Reshaping a minibinder for a Dongiaceae membrane protein

The starting design is an 87-residue helical minibinder that sits mainly against the C-terminal stretch of its target, a membrane protein from Dongiaceae (possibly one domain of it).

Target sequence: MDPRLLLEFWLSDYARPLWFEKNAAFDAEIRHRFSGWIEPAAQGRFADWERRPDTALALVVLLDQFPRNIHRESPRAYLHDAVTLAIAMRAIARGHDQALPLDQRFFFYMPLEHSESLADQCRAMDLFRGWVEAHEGDPRRGKAEEAFRYVARHHEIIERFGRFPHRNRCLGRNSTPEELAFLTEPMSSF

Starting design: MSATERARRYLDRSADLAVARGEADPSDVEYGYGPQAFDYDDRDDPEYIEILEELAEALEEMVAEGHKAVEALLERVRAKLRRLAAQ

In silico complex, binder last:
Amino acid sequence: MDPRLLLEFWLSDYARPLWFEKNAAFDAEIRHRFSGWIEPAAQGRFADWERRPDTALALVVLLDQFPRNIHRESPRAYLHDAVTLAIAMRAIARGHDQALPLDQRFFFYMPLEHSESLADQCRAMDLFRGWVEAHEGDPRRGKAEEAFRYVARHHEIIERFGRFPHRNRCLGRNSTPEELAFLTEPMSSF
Amino acid sequence: MSATERARRYLDRSADLAVARGEADPSDVEYGYGPQAFDYDDRDDPEYIEILEELAEALEEMVAEGHKAVEALLERVRAKLRRLAAQ
Repeated sequence: MDPRLLLEFWLSDYARPLWFEKNAAFDAEIRHRFSGWIEPAAQGRFADWERRPDTALALVVLLDQFPRNIHRESPRAYLHDAVTLAIAMRAIARGHDQALPLDQRFFFYMPLEHSESLADQCRAMDLFRGWVEAHEGDPRRGKAEEAFRYVARHHEIIERFGRFPHRNRCLGRNSTPEELAFLTEPMSSF
Repeated sequence: MSATERARRYLDRSADLAVARGEADPSDVEYGYGPQAFDYDDRDDPEYIEILEELAEALEEMVAEGHKAVEALLERVRAKLRRLAAQ
């Protein structure tokens, strides 16, 4: 299980436009090539990947992104979020995010954005704000600002409800009346 | 079954119907309902009208039980029903 294969795939011109799209063929390819890597990674078998910025990125993507592609509408999408968050926080503390290009860096921050902890959401807001600021003079700043709107929405949801109501159905959690009304609003689910 | 659970089930049915009619993208209703799940305008669909009527009844019960959070949603559903009836 070589992290370079994952990086070549994920950072390819093929994959980049699909990173945040629902695409059955892309999901099937991730499932076919990488689904067998997820459980070993979550059990610590790829701890050596944490040593380098690029291989740490591969580990975070494998545990945060790939379960969301291959286990849509399933609690399995979130199964390893706590382990993934710990890995991401270590990578950030080591400066691995700062060693990578701007268009790769934010993957280290997404595990915090995915957390149902308000403290983690506040950290995500700070990290993503710094990431937007790092786009000073970059033609991609507009897209970074758009991405930040989603980060701010995640924070707003956790501040309001203490959890993501859009996960209630797949996690077997009963929505409150307030959450039910919220689920009919724009940008209530991701 | 509680009024809240009935409201949820009719929202689910409305979202499923919107996808089946091509009125909503499956990704827009995968984890929630979005505006299109019950806001599409199909005046010739008696199933859709029935779902909205049942949803309104469940929401009215929830309001009567003191759940103020659904008052705005109830008004959106009632406004939709009035628009459909006027056509």

Binder residues Thr4, Met62, His67 and Val70 gather around target Pro177, while Arg8, Leu11 and Leu73 cover target Leu180 and Thr184. The binder loop at Tyr33 and Gly34 makes backbone hydrogen bonds to target Leu183, and helix 2 reaches target Lys22 and Glu73.

All structures and binding outcomes here are computed, not measured. Each design modifies the best one so far, called the reference, and substitutions are always in the binder.

1. Problem: In which direction does Asp12Glu shift affinity? Solution: Upward; predicted affinity rises. In helix 1, Asp12 forms a salt bridge with target Arg169, whereas the longer Glu12 lies against that arginine. The extra reach may suit the site, though the contacts do not clearly explain the gain. This becomes the reference.

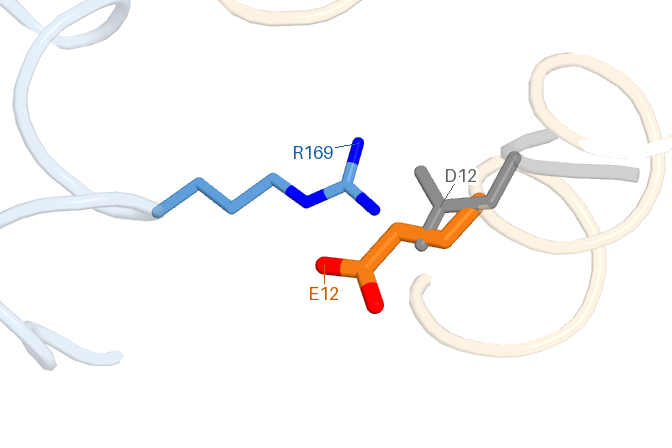
Asp12Glu beside target Arg169, with the old side chain gray, the new one orange and the target blue. In every panel, a dashed line is a polar contact in that particular model; the discussion ignores those that don't recur across predictions.

2. Problem: Would Arg8Gln/Tyr31Ser help or hurt the interaction? Solution: It is predicted to help. Gln8 keeps the contact with target Leu180 and adds a hydrogen bond to the backbone of target Ser175. In helix 2, Ser31 trades tyrosine's packing against target His166 for a hydrogen bond to target Ser189. Either new bond could contribute, and both substitutions carry forward.

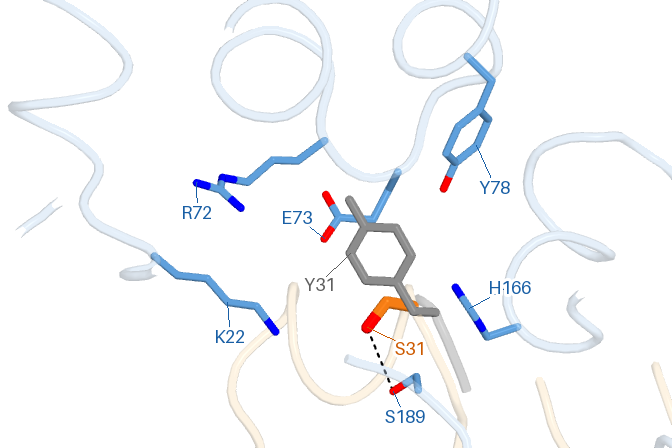
Tyr31Ser with target residues including Glu73, His166 and Ser189.

3. Problem: Does Ser27Asp/Gly34Met/Pro35Gly/Ala69Ser make the binder less effective? Solution: No, it is modelled as more effective. Asp27 gains a salt bridge with target Lys22, as does binder Glu30. Met34 keeps the backbone bond to target Leu183 and adds packing there, although binder Tyr33 loses its hold on that leucine. Gly35 gives up proline's contacts with target Glu185 and Pro186, while Ser69, like alanine, rests against target Glu178. All four carry forward, their separate contributions unknown.

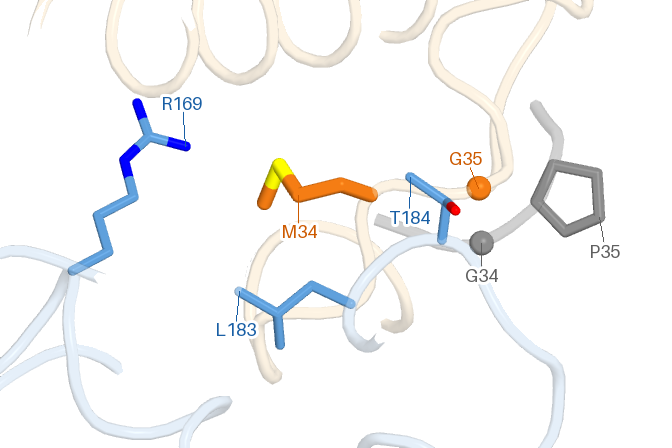
Gly34Met/Pro35Gly near target Arg169, Leu183 and Thr184, with the old binder laid onto the new pose.

4. Problem: Would Gln8Met/Val29Leu be preferred over the reference? Solution: No; neither is predicted to bind better. Met8 replaces the hydrogen bond with packing across target Ser175, Leu180 and Leu183. Position 29, previously peripheral, now meets target Tyr150, Met187 and Phe190. The pose shifts, and binder Glu30 switches its salt bridge from target Lys22 to Arg149. Gains and losses may cancel, and the reference stays.

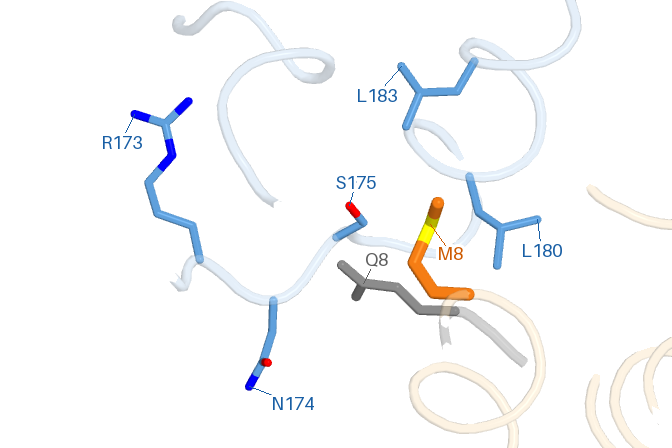
Gln8Met with target residues including Ser175, Leu180 and Leu183.

5. Problem: Would ordering Glu12Met give me a better binder? Solution: No, a worse one is predicted. In the current reference, Glu12 both touches target Arg169 and forms a salt bridge with it. Neutral methionine keeps only the packing, and binder Glu5 stops packing against target Asn174. Either loss may matter, so Glu12 stays.

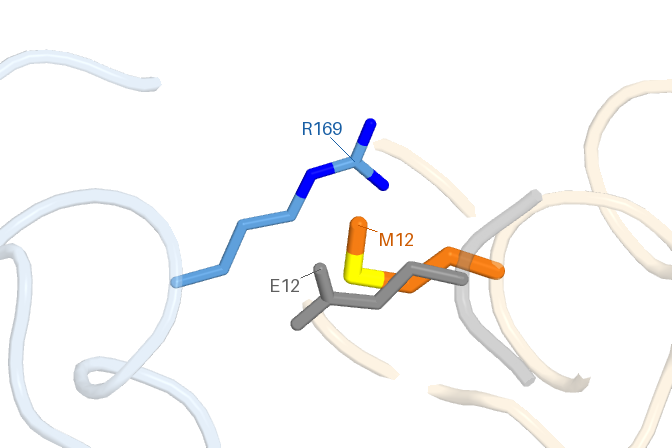
Glu12Met beside target Arg169.

6. Problem: Is Glu30Ala/Met34Leu/Gly35Leu/Ser69Asp an improvement? Solution: No, it is a predicted step backward. Both salt bridges to target Lys22 disappear, Leu34 loses the backbone bond to target Leu183, and Asp69 puts a negative charge beside target Glu178. New packing between Leu35 and target Thr184 apparently cannot compensate. None is kept.

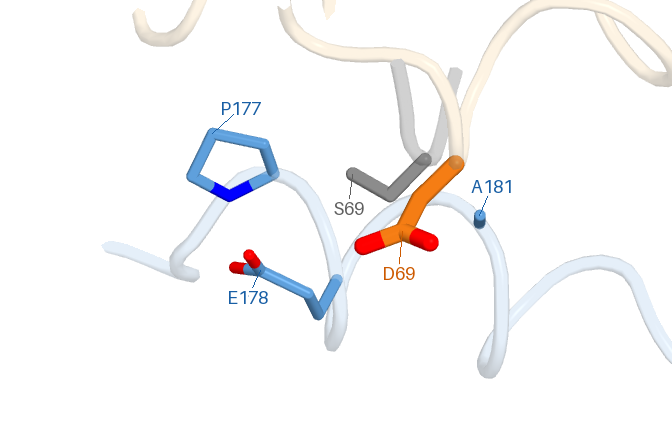
Ser69Asp near target Pro177, Glu178 and Ala181.

7. Problem: Which way does Ser69Gly move affinity? Solution: Downward; computed affinity drops. Serine rests against target Glu178, whereas glycine only grazes target Ala181. Removing the side chain probably costs useful contact, and flexible glycine may also loosen helix 4. Ser69 stays.

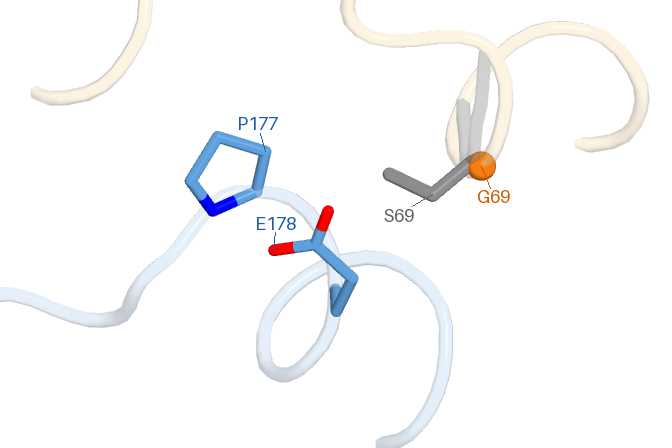
Ser69Gly near target Pro177 and Glu178.

8. Problem: Would Asp16Tyr/Asp27Gln help or hurt? Solution: It is expected to hurt a great deal. Salt bridges from Asp16 to target Arg169 and from Asp27 to target Lys22 give way to hydrogen bonds. Binder Glu5 and Gln8 also lose their bonds to target Asn174 and Ser175. Removing two complementary charges is a plausible cause, and both aspartates stay.

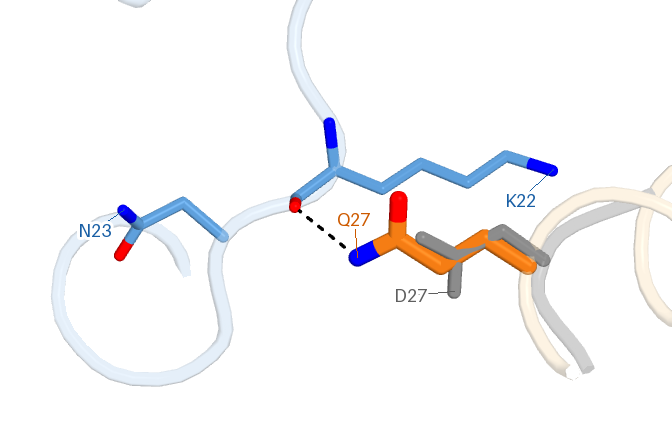
Asp27Gln beside target Lys22 and Asn23.

9. Problem: Does Gln8Arg/Asp27Gly render the binder less effective? Solution: Yes, predicted binding weakens. Arg8 still touches target Leu180 but lacks glutamine's bond to target Ser175. Gly27 offers target Lys22 only a backbone hydrogen bond, and both salt bridges to that lysine vanish. Either site could be responsible, and the reference stands.

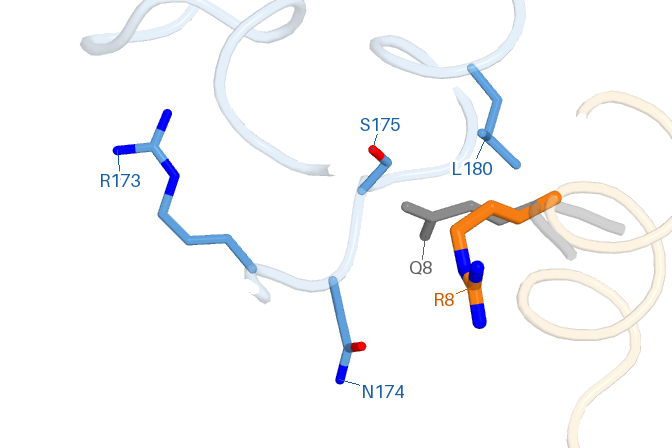
Gln8Arg near target Arg173, Asn174, Ser175 and Leu180.

10. Problem: Would Asp16Glu/Glu30Lys/Tyr33Leu/Ser69Lys be preferred for engaging the target? Solution: No, the reference is predicted to bind far better. Glu16 preserves the salt bridge with target Arg169, and Lys69 still meets target Glu178. However, Lys30 reverses a charge that pairs with target Lys22, and Leu33 moves from target Thr184 to Ser189, which loses its bond to binder Ser31. These disruptions are likely suspects, though none is isolated. Nothing carries forward.

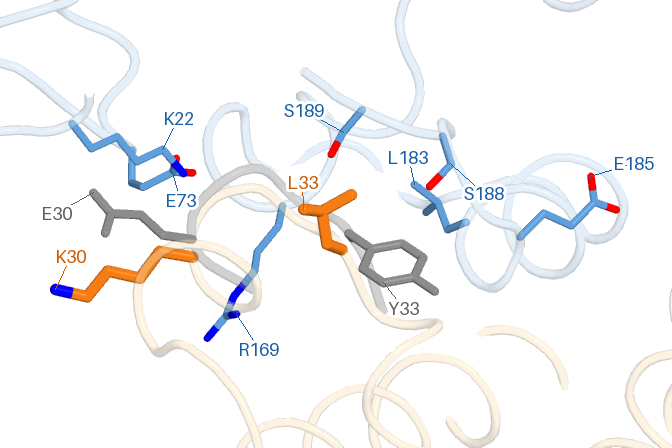
Tyr33Leu/Glu30Lys with target residues including Lys22, Glu73 and Ser189.

11. Problem: Would I get a better binder by ordering Glu12Leu/Ser31Lys? Solution: No, it is modelled as a worse binder. Leu12 touches target Arg169 without a salt bridge, and Lys31 swaps serine's hydrogen bond for packing against target Ser189 and Phe190. Helix 1 also loses its bonds to target Asn174 and Ser175. The added packing seems a poor exchange, and the reference stays.

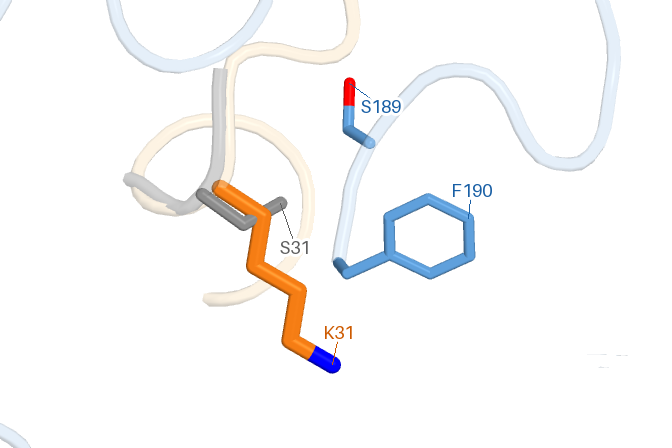
Ser31Lys beside target Ser189 and Phe190.

12. Problem: Does Glu12Trp improve on the reference? Solution: No, predicted binding is on par. Like methionine, tryptophan contacts target Arg169 without the salt bridge, so that bridge appears replaceable. Its broad ring may compensate against the arginine, as may new hydrogen bonds from binder Gln8 and Arg76 to target Ser175 and Thr184. Glu12 is retained.

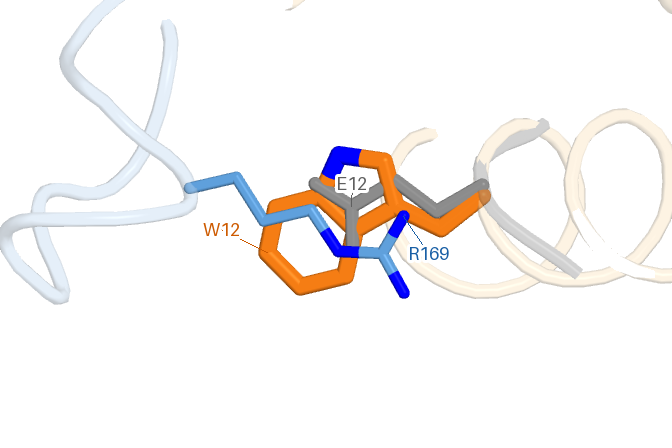
Glu12Trp beside target Arg169.

13. Problem: How does Thr4Tyr/Leu11Tyr/Glu12Tyr/Gly35Gln shift affinity? Solution: Predicted affinity falls sharply. In the reference, Thr4 meets target Pro177, Leu11 covers target Leu180 and Thr184, and Glu12 pairs with target Arg169, while Gly35 makes little contact. Three bulky rings might crowd helix 1, but the variant cannot be placed reliably, so this is conjecture. None is adopted.

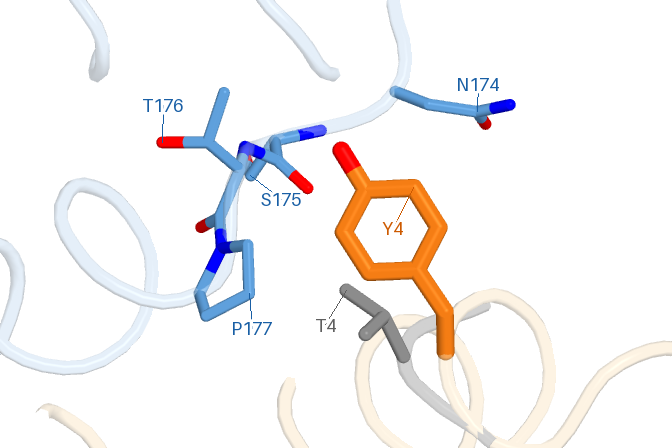
Thr4Tyr with target Asn174, Ser175, Thr176 and Pro177.

14. Problem: Does Asp28Ser/Glu30Gln/Gly32Phe/Tyr33His help or hurt? Solution: Neither, really, according to the prediction. Positions 28 and 32 make little contact before or after. The salt bridges to target Lys22 are lost, but His33 adds a hydrogen bond to the backbone of target Thr184 and reaches target Glu185 and Pro186, perhaps restoring the balance. The reference is unchanged.

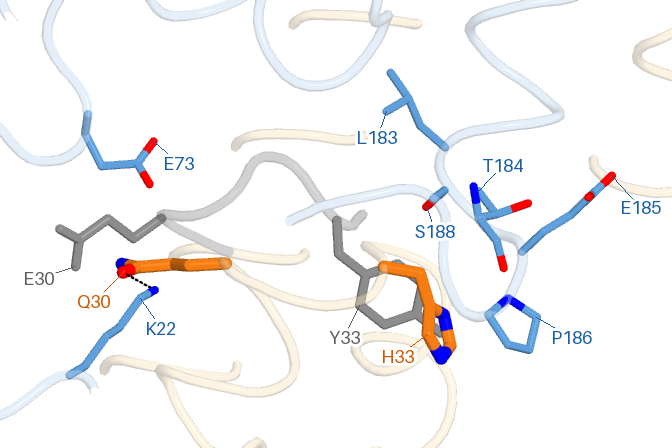
Tyr33His/Glu30Gln with target residues including Lys22, Glu73, Thr184 and Pro186.

15. Problem: Does Met62Phe/Val70Lys leave the binder less effective? Solution: Yes, it is predicted to be far less effective. Met62 in helix 3 and Val70 in helix 4 both lie against target Pro177. A rigid ring and a charge may fit this nonpolar patch poorly, though there is no trustworthy pose to confirm it. Neither is kept.

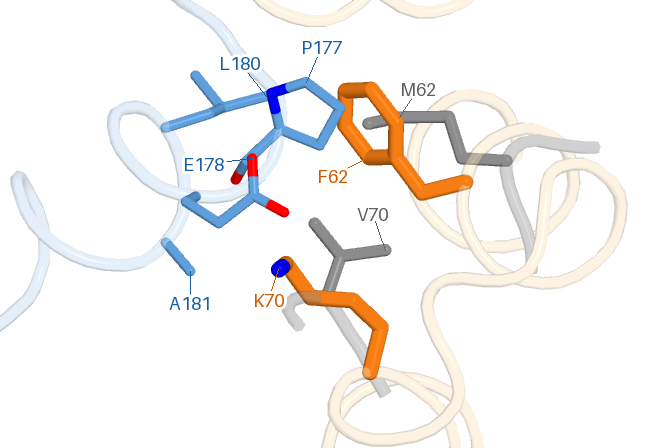
Met62Phe/Val70Lys laid onto the earlier design's pose, near target Pro177, Glu178, Leu180 and Ala181.

The best overall is design 3, which carries Arg8Gln/Asp12Glu/Ser27Asp/Tyr31Ser/Gly34Met/Pro35Gly/Ala69Ser. It has a confidently modelled interface and is predicted to bind far better than the start.

Final design: MSATERAQRYLERSADLAVARGEADPDDVESGYMGQAFDYDDRDDPEYIEILEELAEALEEMVAEGHKSVEALLERVRAKLRRLAAQ

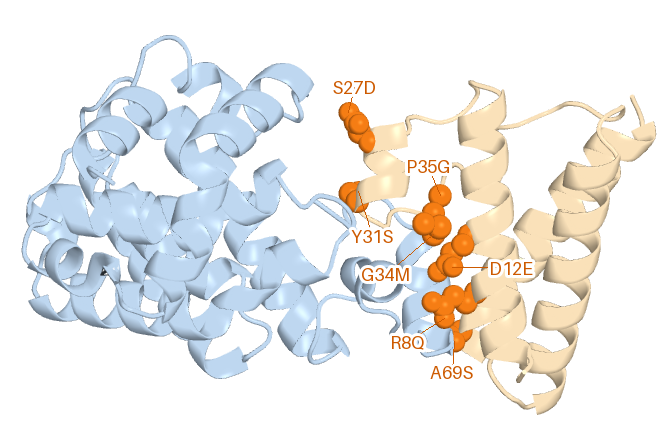
The final complex, with the target pale blue, the binder pale orange and side chains that differ from the start as orange spheres.

The predictions favor a snug, largely nonpolar center: binder Thr4, Met62, His67 and Val70 around target Pro177, with Leu11, Tyr33, Met34 and Leu73 along target Leu180, Leu183 and Thr184. Around it, they favor acids at binder positions 12 and 16 facing target Arg169, and at 27 and 30 facing target Lys22. Binder Glu5, Gln8 and Ser31 supply hydrogen bonds to target Asn174, Ser175 and Ser189, and a small serine at binder position 69 suits target Glu178.

Some polar contacts appear exchangeable when others replace them, as with tryptophan at binder position 12. The predictions argue directly against methionine there and glycine at 69. On the less specific evidence of combined substitutions, they also discourage removing the acids at 16 and 27, placing lysine at 30, loading helix 1 with tyrosines, or bringing bulk and charge to the patch around target Pro177.